The target is a DUF3757 domain-containing protein from Legionella, modelled with this sequence: MNKKLSFLLLALICLSLSLYGYKPSRDYLSSLLRSVPKQLSFCPPTNLVVANQDNPQSFEIKGVHWAIDYHGWQAPEKIGFMQVLNQDNKLVCYYQWPNPKKKGTNLWMTVKLSPTVNTKIIPYGSYWSKNNQLCSAGIDACAYEIRQQ

The starting design is a 70-residue, three-helix minibinder: MTYDERKEYLAEALLKKYGLMEPKSDLEAKQAEAVLLAIIRHRQFNPDASNDEIYEMVKESADELFAALQ

The site includes a helical stretch of the target bearing R26, Y28, L29, L32 and L33, followed by a largely hydrophobic surface formed by V36, L40, F42, P45 and I61. Target residues Y124 to Y127 and the region around D140 add aromatic rings, hydrogen-bonding groups and a negative charge. The binder lays its second helix across this site, while its first helix and the following loop meet the target's helical stretch and its third helix approaches target Y127 and D140. All structures and binding outcomes described here come from computational prediction, and none has been measured.

The first candidate combines Q44->L in the second helix with S61->K in the third, and is predicted to bind more avidly than the starting design. Binder Q44 hydrogen-bonds to target K62 and the backbone of target L40; leucine gives up both bonds but still rests against K62. The lysine at 61 likewise loses a hydrogen bond, only grazing target D140. Charge attraction or a less polar interface may compensate, but neither replacement can be credited alone. Both are carried forward.

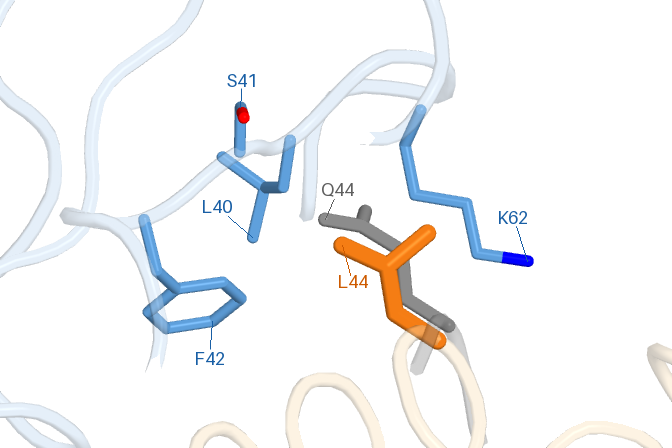
Q44->L beside target L40, S41, F42 and K62, with the old side chain in gray, the new in orange and target residues in blue. In every panel, a dashed line is a polar contact in that particular model; the description keeps to bonds found in a majority of the models.

Adding L69->E, near the end of the third helix, is expected to make binding tighter. Leucine simply lies against target Y127, whereas glutamate keeps that contact and adds a hydrogen bond, plausibly because a carboxylate suits the tyrosine hydroxyl. Binder L65 also reaches Y127, and binder K61 settles against target D140. The replacement is kept.

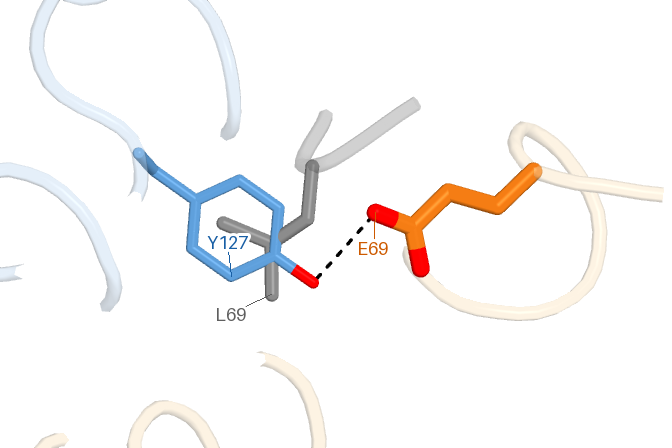
L69->E beside target Y127, with the old binder laid onto the new pose.

The computed outcome for E22->D in the loop with L37->R in the second helix is a loss. The shorter aspartate no longer holds its contact with target S25. Binder L37 sits among target Y124, A141 and A143, and arginine there finds hydrogen bonds to the backbone of target D140 and A141, but binder K30 loses its packing against target S126 and Y127. The new bonds may not repay placing a charge in largely nonpolar surroundings. The pair is discarded.

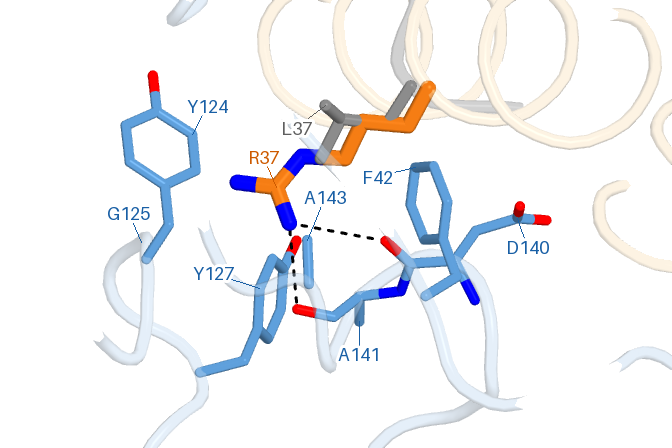
L37->R among target F42, Y124, D140, A141 and A143.

The candidate carrying K7->V in the first helix and R43->M in the second is predicted to bind more avidly than the best design so far. Valine only brushes target L33, against which the lysine rests, and position 43 has no lasting target contact in either form. The binder's loop gains contacts, M21 with target P24 and E22 with the backbone of target S25, but the replaced residues' own contacts do not explain the gain. Both replacements are retained.

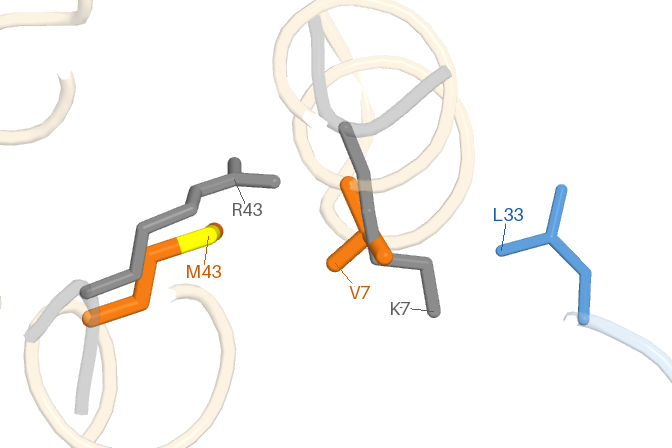
K7->V and R43->M, shown with target L33.

Introducing K30->V and L37->W into the second helix is expected to weaken binding. Tryptophan keeps the leucine's partners and adds target L40, but the binder shifts on the target, and position 30 leaves target S126 and Y127 for target A11. The indole may be too bulky to fit in the original pose, although the loss of the lysine could also contribute. Neither is kept.

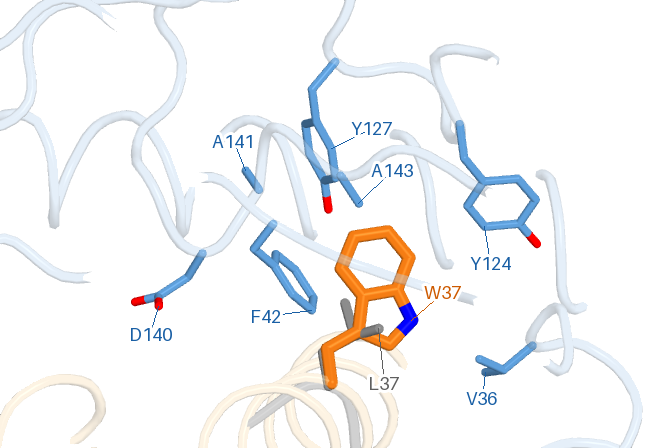
L37->W among target F42, Y124, A141 and A143, with the old binder laid onto the new pose.

For A32->L with A34->S, both in the second helix, the prediction is a loss. The new leucine keeps target Y28 and also reaches target L32, while serine stays against target Y127 as alanine does. Contacts rearrange elsewhere, with binder M21 leaving target P24 and R26. Extra bulk at 32 may displace the loop, or a hydroxyl at 34 may suit the aromatic ring less well. Both alanines stay.

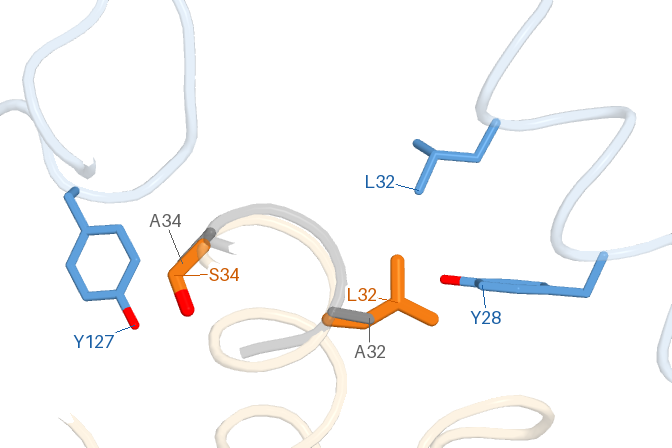
A32->L and A34->S with target Y28, L32 and Y127.

The L36->M and F45->Y candidate, again altered in the second helix, is predicted to bind about as well as the best design so far. Methionine covers the same target L32, L33 and V36 as leucine. Tyrosine keeps target P45 and I61 and exchanges target F42 for K62. Each replacement seems to preserve the character its patch needs, aliphatic at 36 and aromatic at 45, but neither is adopted.

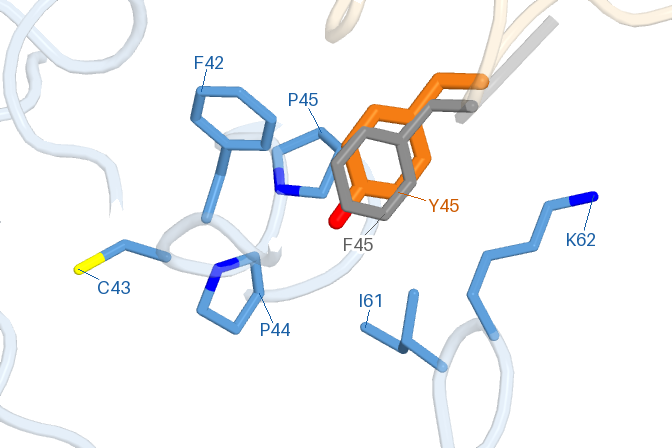
F45->Y beside target F42, P45, I61 and K62.

Adding K30->N alone is expected to make no difference to binding. Near the start of the second helix, the lysine lies against target S126 and Y127; asparagine keeps Y127 and hydrogen-bonds to S126. This suggests that the positive charge is dispensable here. The lysine remains.

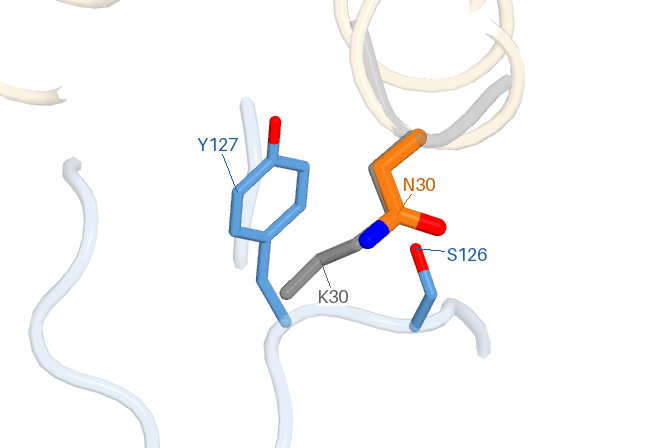
K30->N beside target S126 and Y127.

The modelled result for M21->A, in the binder's loop, is a loss. Methionine spans target P24, R26 and L29, whereas alanine only skims target S25 and Y28. Since this replacement comes alone, the loss can be assigned to position 21, probably because a methyl group cannot cover the surface that a long, flexible side chain does. Methionine is retained.

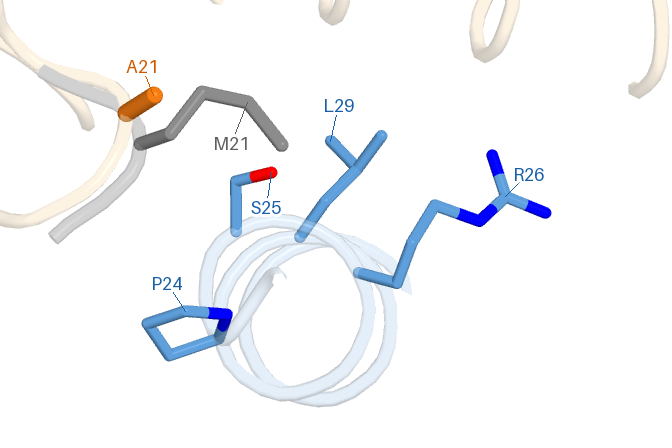
M21->A with target P24, S25, R26 and L29.

The candidate with A32->I and L36->D is predicted to bind far less avidly than the best design so far. Both second-helix positions disengage, 32 from target Y28 and 36 from target L32, L33 and V36. A short, charged aspartate is a poor match for that aliphatic patch, which would explain the contrast with methionine, though the branched isoleucine may share the blame. Both are rejected.

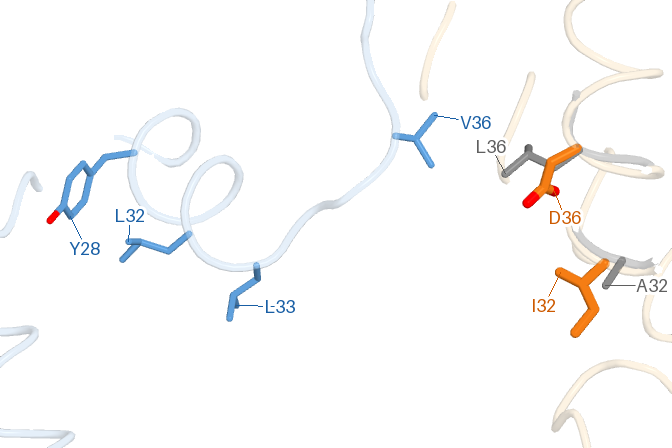
L36->D and A32->I with target Y28, L32, L33 and V36.

Making V7->S, I40->K, R41->M and L65->A together, across all three helices, is expected to leave binding much weaker. Lysine at 40 keeps target F42 but loses target L40. Methionine at 41 retains the arginine's neighbours and adds target P45, but cannot form its salt bridge to target D140. Positions 7 and 65 lose contacts that are already marginal. Removing a charge partner for D140 while thinning the hydrophobic contacts is a plausible cause, but the four effects cannot be separated. None is carried forward.

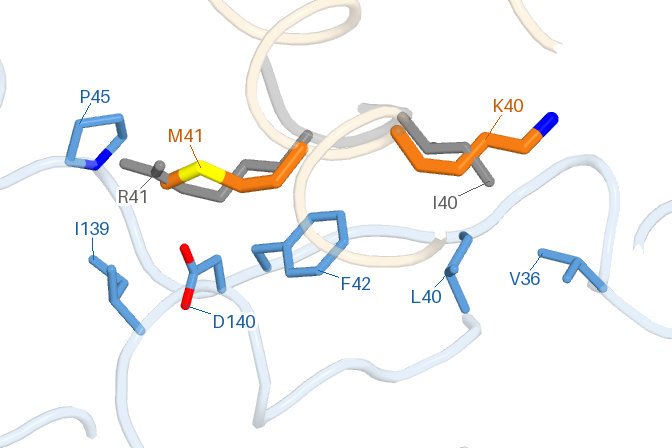
R41->M and I40->K among target L40, F42, P45, I139 and D140.

The prediction for E33->L with H42->V, both in the second helix, is a large loss. Binder E33 hydrogen-bonds to both the side chain and the backbone of target S126; leucine can do neither and instead lies against target Y124 and G125. Valine at 42 gives up only a faint contact with target D140, so the missing bonds at 33 seem the likelier cause. The pair is dropped.

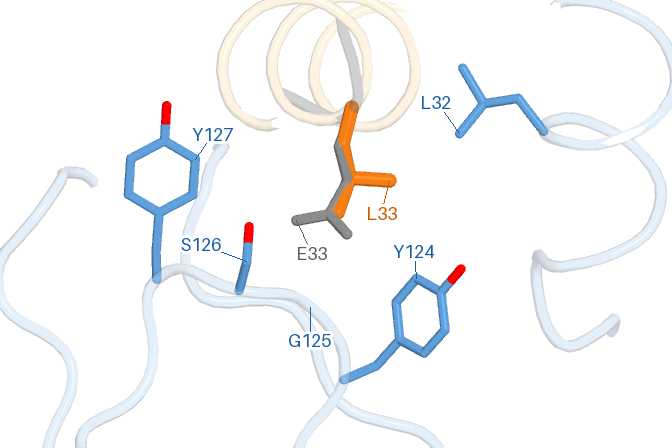
E33->L beside target Y124, G125, S126 and Y127.

The candidate combining I40->K and R41->D in the second helix with K61->S and A62->K in the third is predicted to bind more avidly than the best design so far. Aspartate at 41 forfeits the arginine's salt bridge and puts a like charge near target D140. However, binder position 62, previously out of contact, now supplies a salt bridge to D140, and the restored S61 hydrogen-bonds to it. Binder K40 exchanges target L40 for V36 while keeping F42, presumably through its methylene groups. Elsewhere, binder D4 pairs with target K38 and binder E33 bonds to target Y124.

The earlier candidate with I40->K also removes R41, but provides no substitute salt bridge. The contrast suggests that target D140 benefits from a positive partner on either helix, without showing that D41 itself helps. All four replacements are kept.

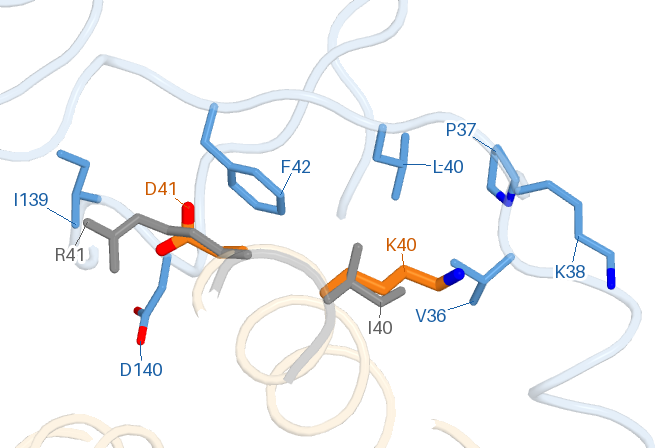
R41->D and I40->K among target V36, L40, F42 and D140.

Adding L20->K, A38->E, F45->L and K62->R is expected to weaken binding greatly. No reliable pose emerges, so only the old contacts offer guidance. Binder A38 sits against target D140, joined to it by a hydrogen bond between backbones, and glutamate there could bring both crowding and repulsion. Leucine at 45 removes an aromatic ring from target P45 and I61. The loop residue L20 only grazes target Y28, and arginine preserves the charge at binder position 62. None is adopted.

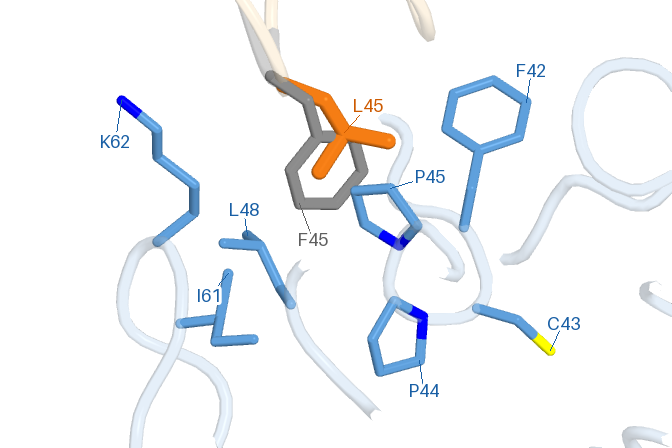
F45->L near target F42, P45, I61 and K62, with the variant laid onto the earlier design's pose.

The computed outcome for E8->A in the first helix with Q31->L in the second is a loss. Binder E8 forms a salt bridge with target R26 and rests on target L33, while alanine makes only glancing contact with target L29 and L33. Position 31 stays at the fringe of target Y127 either way, which points to the lost charge pair as the more probable cause. Both are set aside.

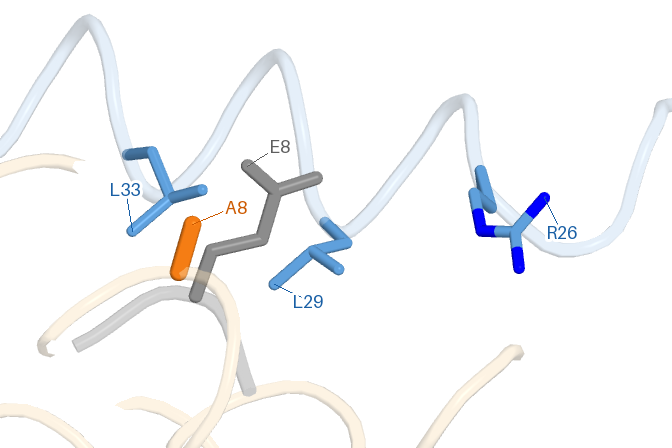
E8->A with target R26, L29 and L33.

The E33->L, A34->L, K40->Y and F66->L candidate is predicted to bind far less avidly than the best design so far. It cannot be placed on the target with confidence. Leucine at 33 again removes the group that bonds to target S126, and now also to target Y124. Larger side chains at 34 and 40 might crowd target Y127 and F42 respectively, while binder F66, in the third helix, has little contact to lose. The candidate is discarded.

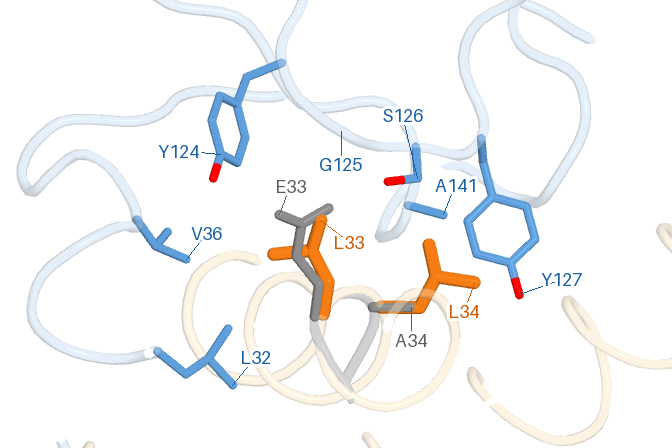
E33->L and A34->L near target Y124, S126 and Y127, with the variant laid onto the earlier design's pose.

Introducing L37->M, A38->E, K40->R and K62->Y is expected to make binding much weaker. Again the pose is too uncertain to read. The replacements at 37 and 40, both beside target F42 beforehand, are fairly conservative. The other two place an acid at a position facing target D140 and remove that aspartate's salt-bridge partner, a combination likely to be electrostatically unfavorable. None is kept.

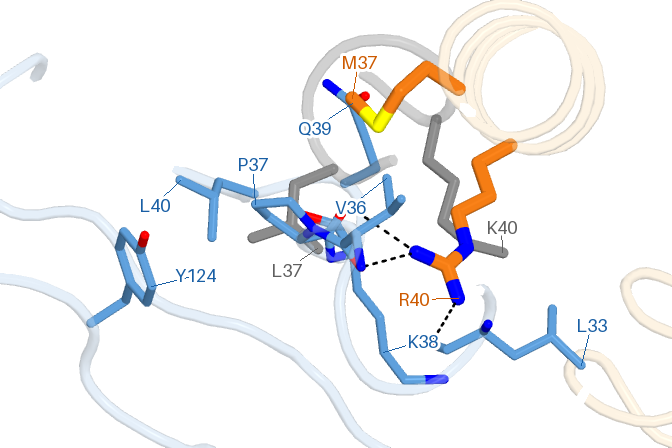
K40->R and L37->M with target V36, L40 and Y124.

The best design overall is therefore the thirteenth candidate, which differs from the start by K7->V, I40->K, R41->D, R43->M, Q44->L, A62->K and L69->E, position 61 having returned to serine. It has a confidently modelled interface and is predicted to bind far better than the starting design.

Its sequence is: MTYDERVEYLAEALLKKYGLMEPKSDLEAKQAEAVLLAIKDHMLFNPDASNDEIYEMVKESKDELFAAEQ

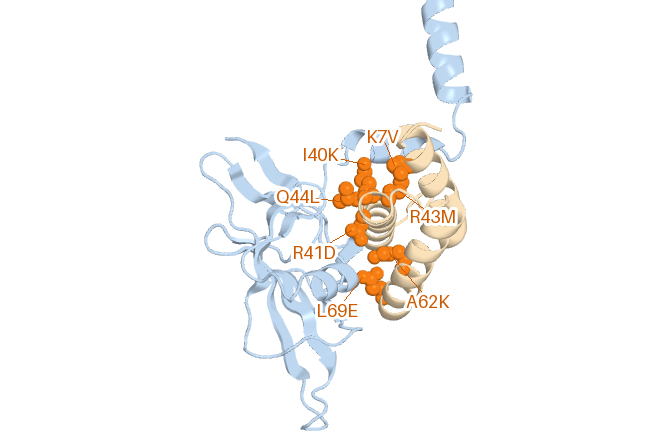
The whole final complex, with the target in pale blue, the binder in pale orange and side chains that differ from the start as orange spheres.

The predictions favor a binder whose second helix carries most of the interface. It offers an aliphatic side chain at 36 for target L32, L33 and V36, leucine at 37 for target F42 and Y124, and an aromatic ring at 45 for target P45 and I61, with small residues at 32, 34 and 38. In the loop, a long side chain such as M21 is preferred to alanine. The favored polar contacts join binder E33 to target S126 and Y124, binder E69 to target Y127, and binder E8 and E12 to target R26. Target D140 appears best served by a positive partner, at binder position 41 or 62, while position 30 accepts lysine or asparagine.

The predictions disfavor designs with an acid at 36 or 38, arginine or tryptophan at 37, leucine at 33, or added bulk at 32 and 34, as well as those that remove the salt bridge to target D140 without replacing it. Only positions 21, 30 and 69 are tested singly, so the other preferences remain inferences from replacements made together.